# Mutating a helical minibinder against an M20 peptidase protein

The target, a Peptidase M20 dimerisation domain-containing protein from Streptomycetaceae: MTSRARTLTAAVRKRCADLARIETPSGDAPRLNTLAEELAAGYTATGATATRDSCAHGDHLVLNWPGRHEELPHLLVVGHHDTVWPVGTLADWPVEEQDGCLTGPGILDMKGGLALLEGAFALLADLGQRPHRPVRMIVVSDEEVGSPDGRRLFEQHLRGAAAVLGLEPAHPDGRLKTARRGTARVRLTVTGREAHSGNDAADGISAIDELVDQLVAVRGLTRQPGTELNTGRIGGGTRANVVAGRAEAEIGLRFVTTEAQRRTLDTLAHLTANRPGANVRTEVLSSRPAWPERSANPLLRHVRSLAAALGHHLDGAPAGGAGDTNLAGARGLPTLDGLGAVGAGPHARHEHLRIDQLGPRMALLAALLAVPLPRLR

The starting 64-residue binder: MLDVKQLIKKLLLLLYKSAKKEGDKDSAKEIIEYMKEFLDENDDDDPDTKEIKKIIDEDDDDDD

This is the structural model for those sequences.
Amino acid sequence: MTSRARTLTAAVRKRCADLARIETPSGDAPRLNTLAEELAAGYTATGATATRDSCAHGDHLVLNWPGRHEELPHLLVVGHHDTVWPVGTLADWPVEEQDGCLTGPGILDMKGGLALLEGAFALLADLGQRPHRPVRMIVVSDEEVGSPDGRRLFEQHLRGAAAVLGLEPAHPDGRLKTARRGTARVRLTVTGREAHSGNDAADGISAIDELVDQLVAVRGLTRQPGTELNTGRIGGGTRANVVAGRAEAEIGLRFVTTEAQRRTLDTLAHLTANRPGANVRTEVLSSRPAWPERSANPLLRHVRSLAAALGHHLDGAPAGGAGDTNLAGARGLPTLDGLGAVGAGPHARHEHLRIDQLGPRMALLAALLAVPLPRLR
Amino acid sequence: MLDVKQLIKKLLLLLYKSAKKEGDKDSAKEIIEYMKEFLDENDDDDPDTKEIKKIIDEDDDDDD
């Protein structure tokens, strides 16, 4: 048993590193499909049935483990195998162990969580145990670009879930994610009429002047609670002596509540031009609904109780960034994220996970899979 | 904070207690067999090891 326990811990550490050594930027279908095969093989060795869900930009995975009580609603686990890191990143930044951490592209976000879940099922199998209820896992290929295809798959499998568990990284201090802000990326486009500014200015309709006025008005949306706005890009026109016929901005939005999100997007959708003959068009390029903080969280209470039984204090906190768990949390389903690896620096060159947290997180996931859920509603 | 051995003790106790609460005798017996195998490598005085020994002793008495 002591030798097996050391072997299992070493296997999870190695698996984290091995998965991170497979480069999988969003949109690289051949590389994403290679990692999907690797993950399917690892999970089926723990008793899953694996299904590929075809996508031109990289296949998704659906995994099913039987439970002891097949009549109960399934537990839905969510993750992704794409990363933000371009091919070639490993040449300059190899996966390394340093100062009790594993460092490398995608090690924390979120290949560590994928390895941890594999280890949790392997641990249960070694102990002759199975999940209490059916478990379904969705691994999407496109989370880092907003899950444009993966959202379809998640929404399909969310129906009937008892709870939703996200394997993205914890907060740096180890707390789980109990809420996540909503996001939207919006393009505001103004069309006017080109004209020579000196000769034919009266025939022109300035798209740039209209866009500036619109952006000033839109900035006022941040006076309402629960909306953050960043005008991240602006462009338009051709030359100084030509009245601009087209201008655009890209606006990043974050929302604390679903009400703030609905109100803000509705306002943007109904913008109208101030100048006769100009046109203002709003396009939502991507969005995720706000998963608001709630005063009662019986799923968090349950997980804290399991952690305490395993010798650890664990808590939760809201997170500012969005993920696929937003879709579940926004609907009021029992949801937690941050059940993956503990570390810091996601999407940054100091990305790492803490090796000393791998064992505790694997054991917590194993307990969460095997122990009955309490009443969550 | 905990080494791997201590995590396994706590997990075995948690899973055993859960199986007993559910009335799942087959799972509880299987966990006891892993507890016995674990103790063959360990002779500690910590509270978790003492509780595992007590569970094993009580199971042997119930089988008589």
């Amino acid at each position: 048993m002591t030798s097996r326990a050391r072997t299992l811990t070493a296997a999870v550490r190695k698996r984290c590193a091995d998965l991170a050594r497979i480069e999988t930027p969003s949109g690289d279908a051949p590389r994403l499909n290679t990692l999907a095969e690797e993950l399917a093989a690892g999970y089926t060795a723990t008793g899953a049935t694996a299904t590929r869900d075809s996508c031109a930009h990289g296949d998704h995975l659906v995994l099913n483990w039987p439970g002891r009580h097949e009549e109960l609603p399934h537990l839905l686990v969510v993750g992704h195998h794409d990363t933000v890191w371009p091919v070639g990143t490993l040449a300059d930044w190899p996966v390394e162990e340093q100062d009790g951490c594993l460092t490398g592209p995608g090690i924390l976000d979120m290949k560590g969580g994928l390895a941890l879940l594999e280890g949790a099922f392997a641990l249960l199998a070694d102990l002759g145990q199975r999940p209490h209820r059916p478990v379904r896992m969705i691994v999407v290929s496109d989370e880092e670009v907003g899950s444009p295809d993966g959202r379809r798959l998640f929404e399909q499998h969310l129906r009937g879930a008892a709870a939703v568990l996200g394997l993205e990284p914890a907060h740096p201090d180890g707390r789980l994610k109990t809420a996540r802000r909503g996001t939207a990326r919006v393009r505001l486009t103004v069309t006017g009429r080109e004209a020579h500014s000196g000769n034919d200015a009266a025939d022109g309709i300035s798209a740039i002047d209209e866009l500036v006025d619109q952006l000033v008005a839109v900035r006022g949306l941040t006076r309402q609670p629960g909306t953050e706005l960043n005008t991240g890009r602006i462009g338009g026109g051709t030359r100084a002596n030509v009245v601009a016929g087209r201008a655009e901005a890209e606006i990043g939005l974050r929302f604390v509540t679903t009400e703030a999100q609905r109100r803000t997007l509705d306002t943007l959708a109904h913008l109208t031009a101030n100048r006769p003959g100009a046109n203002v068009r709003t396009e939502v390029l991507s969005s995720r609904p706000a998963w608001p903080e709630r005063s009662a969280n019986p799923l968090l209470r349950h997980v804290r109780s399991l952690a305490a039984a395993l010798g650890h204090h664990l808590d939760g906190a809201p997170a500012g960034g969005a993920g696929d768990t937003n879709l579940a949390g926004a609907r009021g389903l029992p949801t937690l994220d941050g059940l993956g690896a503990v570390g810091a620096g996601p999407h940054a060159r100091h990305e790492h996970l803490r090796i000393d947290q791998l064992g505790p997180r694997m054991a917590l996931l194993a307990a969460l899979l095997a122990v009955p859920l309490p009443r969550l509603r | 904070m905990l080494d791997v051995k201590q995590l396994i003790k706590k997990l075995l106790l948690l899973l055993y207690k859960s199986a007993k609460k559910e009335g799942d005798k087959d799972s509880a017996k299987e966990i006891i067999e892993y507890m016995k195998e674990f103790l063959d490598e360990n002779d500690d005085d910590d509270p978790d090891t003492k509780e595992i020994k007590k569970i094993i002793d009580e199971d042997d008495d119930d089988d008589d």

The site combines nonpolar helix residues of the target, including L123, L127, L306, L310 and A367, with loops carrying R68, H69 and Q129. The binder meets it mainly through its first two helices. All structures and changes in binding here are computed, not measured.

Each round mutates the incumbent, the best design so far, beginning with the starting binder.

## Round 1

Q: What follows from V to M at position 4, L to A at 7, L to K at 15 and Y to V at 34? V4 rests on target A5 and T9, L7 on target G359 and P360, and Y34 on target M1, D126 and L127. L15 grazes a mostly nonpolar patch.

A: The variant is predicted to bind much more weakly, with no reliable pose. Lost nonpolar packing is a plausible cause, though no single mutation can be blamed.

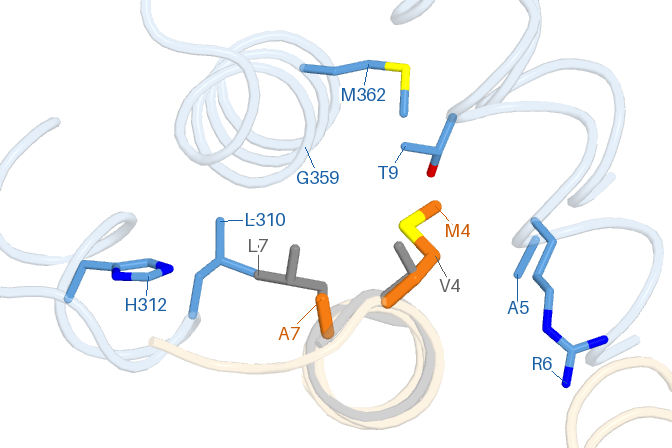
Mutations at binder positions 4 and 7 overlaid near target A5, T9 and G359, with old side chains gray, new ones orange and target residues blue. In every panel, a dashed line is a polar contact in that particular model; the text goes by what most predictions agree on, which may be fewer bonds.

## Round 2

Q: What about K to R at position 10, A to Y at 19, S to N at 27 and D to K at 57? K10 lies against target L310 and G311, and S27 hydrogen-bonds to target Q129. The others lack steady contacts.

A: Predicted binding is far weaker, and no dependable pose emerges. The larger N27 may not fit beside target Q129, but its effect is not isolated.

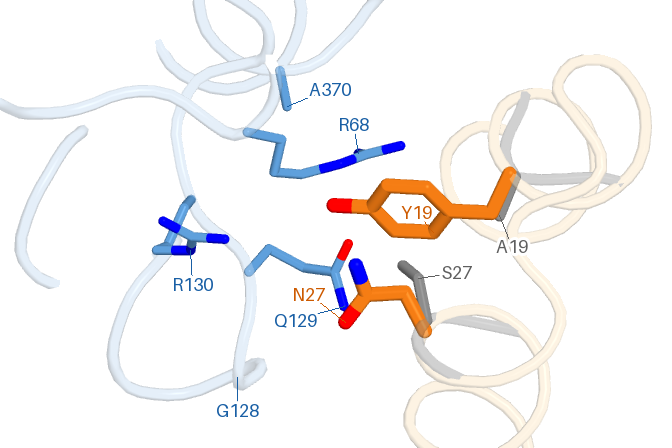
Mutations at binder positions 19 and 27 overlaid near target R68 and Q129.

## Round 3

Q: Does L to I at position 2 matter? This loop leucine leans on target G311.

A: Predicted binding is about the same, so the incumbent stays. I2 only brushes target G311 and H312, while binder E37 gains contact with target M1. Close packing at position 2 seems dispensable.

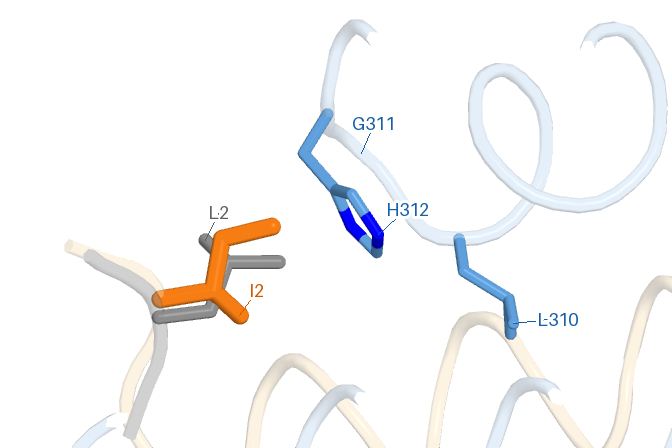
L to I at position 2, beside target G311 and H312.

## Round 4

Q: What does L to A at position 7 do alone? L7, in the first helix, covers target G359 and P360.

A: This binder is predicted to bind much more weakly. It adopts another pose, with A7 against target A309 and L310. Glycine leaves room for a partner's side chain, and alanine is probably too short to fill it.

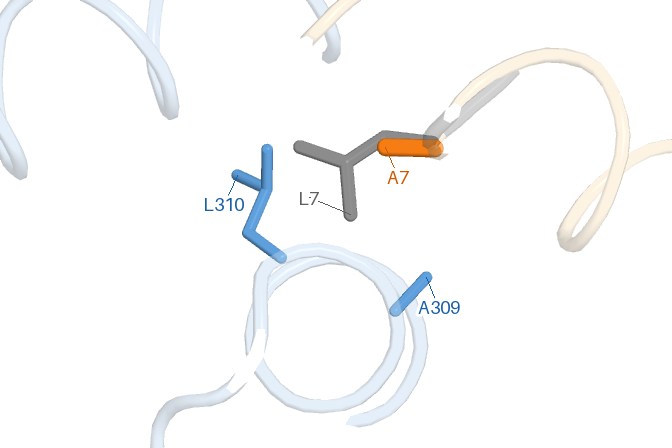
L to A at position 7 by target A309 and L310, with the old binder laid onto the new pose.

## Round 5

Q: How does the binder take K to W at position 10, L to N at 15, E to Q at 22 and F to V at 38? K10 touches target L310 and G311, L15 skims target A370, and F38 meets target M1. E22 forms a salt bridge with target R68 and hydrogen bonds with H69 and H132.

A: Much weaker binding is predicted, without a trustworthy pose. Crowding by tryptophan or a polar N15 facing nonpolar surface could contribute.

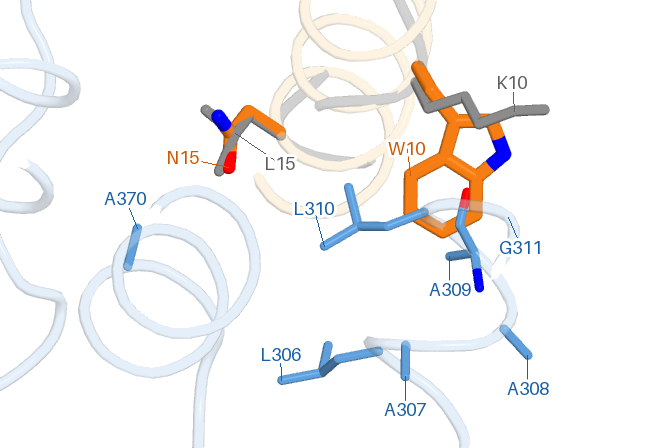
Mutations at binder positions 10 and 15 overlaid near target L310 and A370.

## Round 6

Q: What comes of V to F at position 4, L to M at 11, E to N at 22 and E to D at 37? V4 contacts target A5 and T9, and L11 nestles among target L123, L127, L310 and A367. E22 pairs with target R68, and E37 grazes target M1.

A: The variant is predicted to bind more weakly, in a different pose. F4 takes over target L127 and A367, M11 moves to target S305, L306 and V371, N22 loses steady contact, and D37 meets target H69. The reshaped nonpolar face may no longer suit the original position.

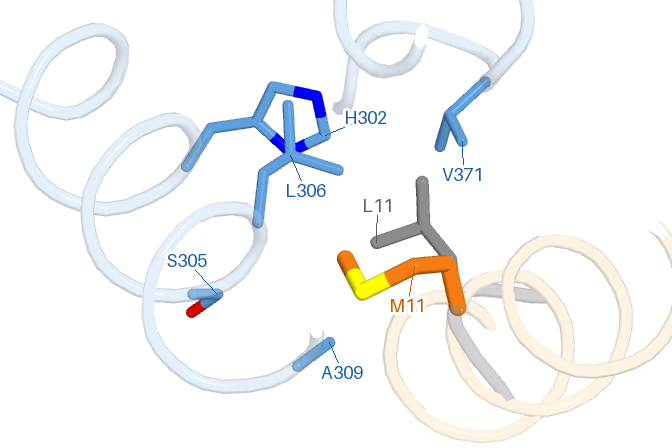
L to M at position 11 near target L306 and V371, with the old binder laid onto the new pose.

## Round 7

Q: What happens with M to R at position 1, L to R at 7, L to E at 15 and E to L at 30? Binder M1 has no steady partner, L7 covers target G359 and P360, L15 skims target L127, and E30 touches target G128.

A: Predicted binding falls sharply, and no pose is convincing. Burying charge at positions 7 and 15 is probably costly.

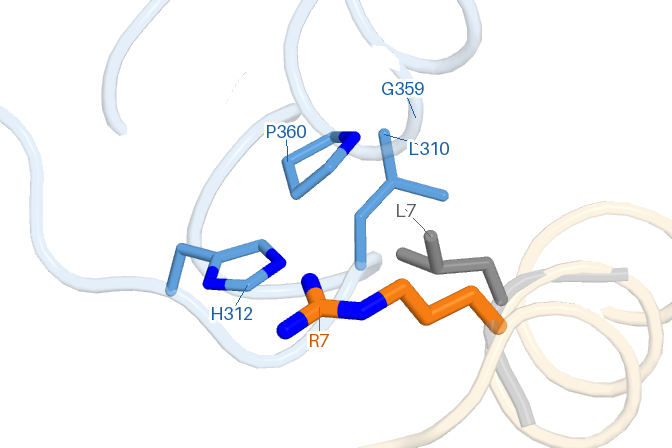
L to R at position 7 overlaid near target G359 and P360.

## Round 8

Q: What is the effect of Y to F at position 34? Y34 packs against target M1, D126 and L127 and hydrogen-bonds to the D126 backbone.

A: Predicted binding is essentially unchanged, and the incumbent stands. F34 keeps the packing without the hydrogen bond, suggesting that the hydroxyl adds little.

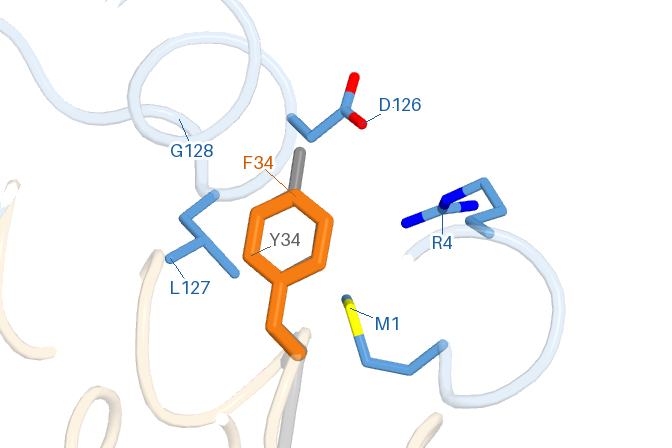
Y to F at position 34, beside target M1, D126 and L127.

## Round 9

Q: And L to Q at position 14? L14 sits against target L306, A309 and L310.

A: This mutation alone is predicted to make binding much weaker, leaving no reliable pose. Glutamine is similar in size, but its amide would probably give up water here without finding hydrogen-bond partners.

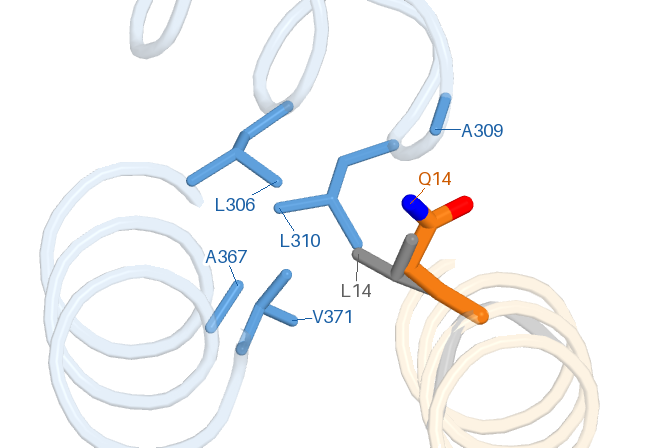
L to Q at position 14 overlaid near target L306, A309 and L310.

## Round 10

Q: What does D to E at position 24 change? D24, in the loop between the first two helices, forms a salt bridge with target R68.

A: The variant is predicted to bind more tightly and becomes the incumbent. E24 keeps the bridge, packs along R68 and hydrogen-bonds to target H69, probably thanks to its longer reach. Binder E22 gives up its bonds to target R68, H69 and H132, while binder I8 gains target L123.

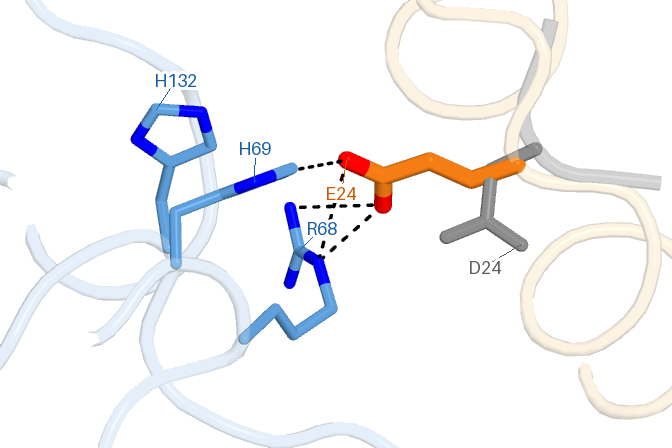
D to E at position 24, beside target R68 and H69.

## Round 11

Q: How do S to L at position 18, I to Q at 31, F to Y at 38 and D to M at 40 fare? S18 grazes target V371 and P372, I31 rests on target Q129, F38 meets target M1, and D40 has no steady partner.

A: Together they are predicted to bind far more weakly. L18 packs against target P372, Q31 hydrogen-bonds to the target L127 backbone, and Y38 only brushes target T2. Binder L14 slips from target L306 and A309 toward V371, perhaps because the bulkier L18 shifts the helix.

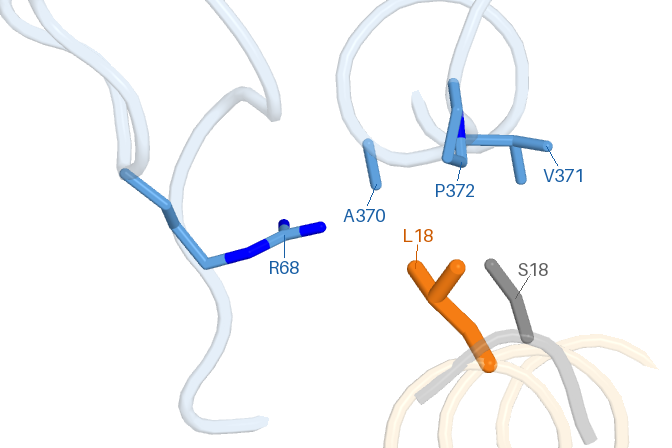
S to L at position 18, near target V371 and P372.

## Round 12

Q: What results from M to S at position 1, E to D at 24, Y to Q at 34 and F to L at 38? Binder M1 now touches target D356, E24 engages target R68 and H69, Y34 contacts target D126 and L127, and F38 meets target M1.

A: Predicted binding holds about level, so the incumbent remains. S1 barely reaches target D356, Q34 keeps target L127, and L38 keeps target M1. D24 retains its bridge, and binder E22 again engages target R68 and H132. The contacts do not explain why undoing round 10 costs nothing evident here.

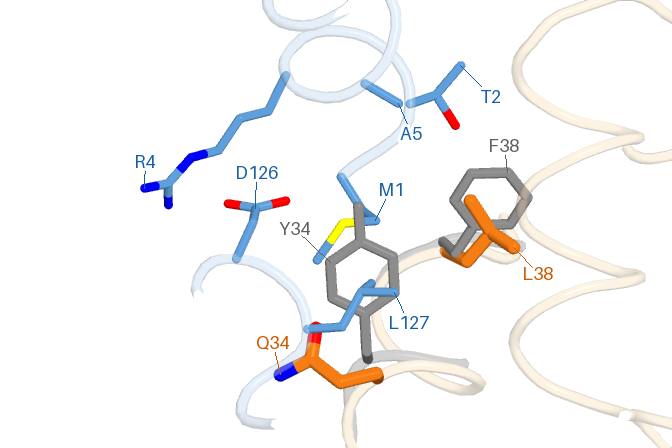
Mutations at binder positions 34 and 38, near target M1, D126 and L127.

## Round 13

Q: What about L to D at position 2, L to N at 12, E to G at 24 and E to L at 30? L2 leans on target G311, and E24 holds target R68 and H69. L12 and E30 skim target L127.

A: The prediction is much weaker binding. G24 has no steady contact, D2 drifts toward target T2 and R6, and N12 and L30 remain marginal. Binder L7 also shifts. Losing the acid at 24 may contribute, even though binder E22 returns to target R68.

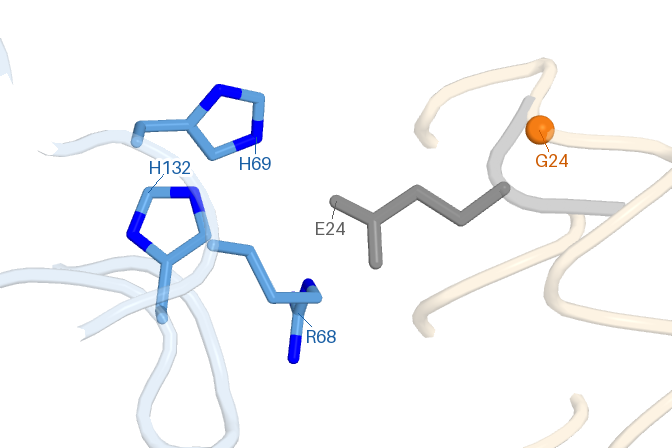
E to G at position 24, near target R68 and H69.

## Round 14

Q: What follows from A to F at position 19, E to K at 30, F to I at 38 and N to Y at 42? A19 and N42 lack steady contacts, E30 grazes target L127, G128 and Q129, and F38 meets target M1.

A: This variant is predicted to bind more tightly, and all four mutations pass into the new incumbent. F19 packs against target R68 and Q129, K30 against target G128, and I38 against target M1, while Y42 has no steady partner. Binder L14 gains target A367 as L11 loses target L127. The added packing may help, but credit cannot be divided, and the similar Y19 was part of round 2's much weaker prediction.

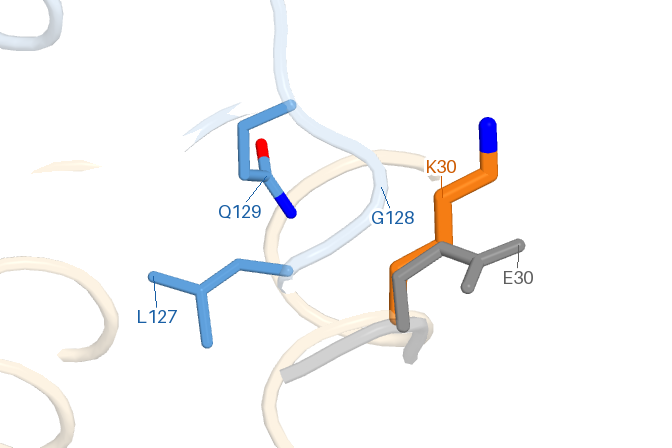
E to K at position 30, beside target G128 and Q129.

## Round 15

Q: What comes of L to T at position 7, I to Q at 8, L to V at 15 and Y to A at 42? L7 covers target G359 and P360, I8 contacts target A5 and L123, L15 skims target L127 and A370, and Y42 has no steady partner.

A: The variant is predicted to bind much more weakly. T7 barely reaches target L310 and A363, Q8 keeps only target A5, V15 brushes target A370, and A42 stays free. Binder L14, E24 and K30 also lose packing. Smaller or more polar side chains probably loosen the first helix's fit.

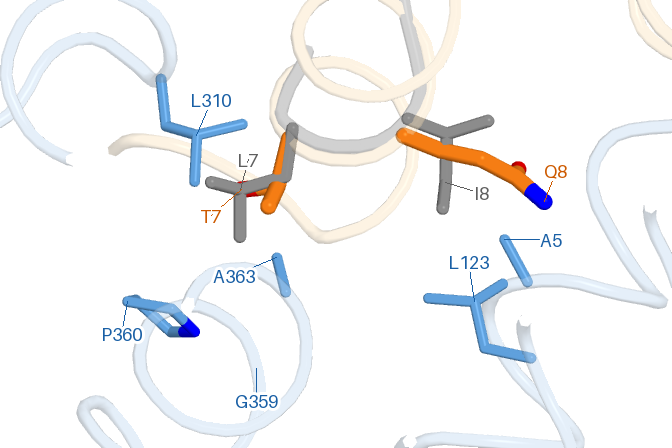
Mutations at binder positions 7 and 8, near target A5, L123, G359 and P360.

## The best design

The incumbent from round 14 is best overall and is predicted to bind more tightly than the starting binder, with a confidently modelled interface. It carries E24 from round 10, plus F19, K30, I38 and Y42.

Its sequence: MLDVKQLIKKLLLLLYKSFKKEGEKDSAKKIIEYMKEILDEYDDDDPDTKEIKKIIDEDDDDDD

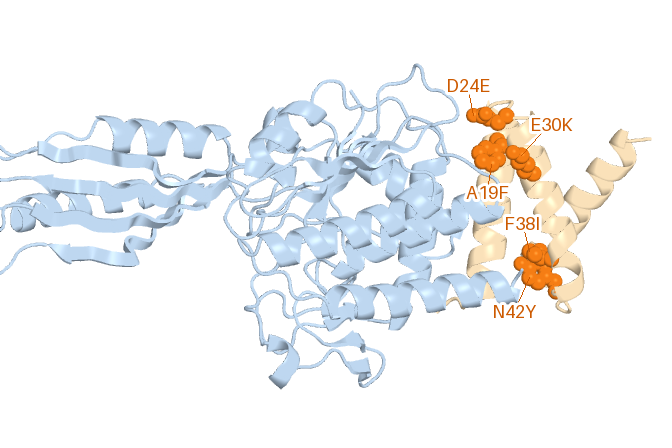
The final complex, with the target pale blue, the binder pale orange and side chains that differ from the start as orange spheres.

## What this target wants

The predictions favor a nonpolar first-helix face built on binder V4, L7, I8, L11 and L14. The evidence is clearest for leucine at 7, over target G359 and P360, and at 14, against target L306, A309 and L310. Avoid shrinking the former or making the latter polar. Replacing binder L15 or enlarging S18 also looks risky, though these were tested only in combinations.

At the polar edge, the predictions favor an acid at binder position 24, preferably glutamate, reaching target R68 and H69. Binder F19, K30, I38 and Y42 are favored as a set. Binder positions 2, 34 and 38 accept some substitutions, with 34 needing no hydroxyl and 38 taking several large nonpolar side chains against target M1.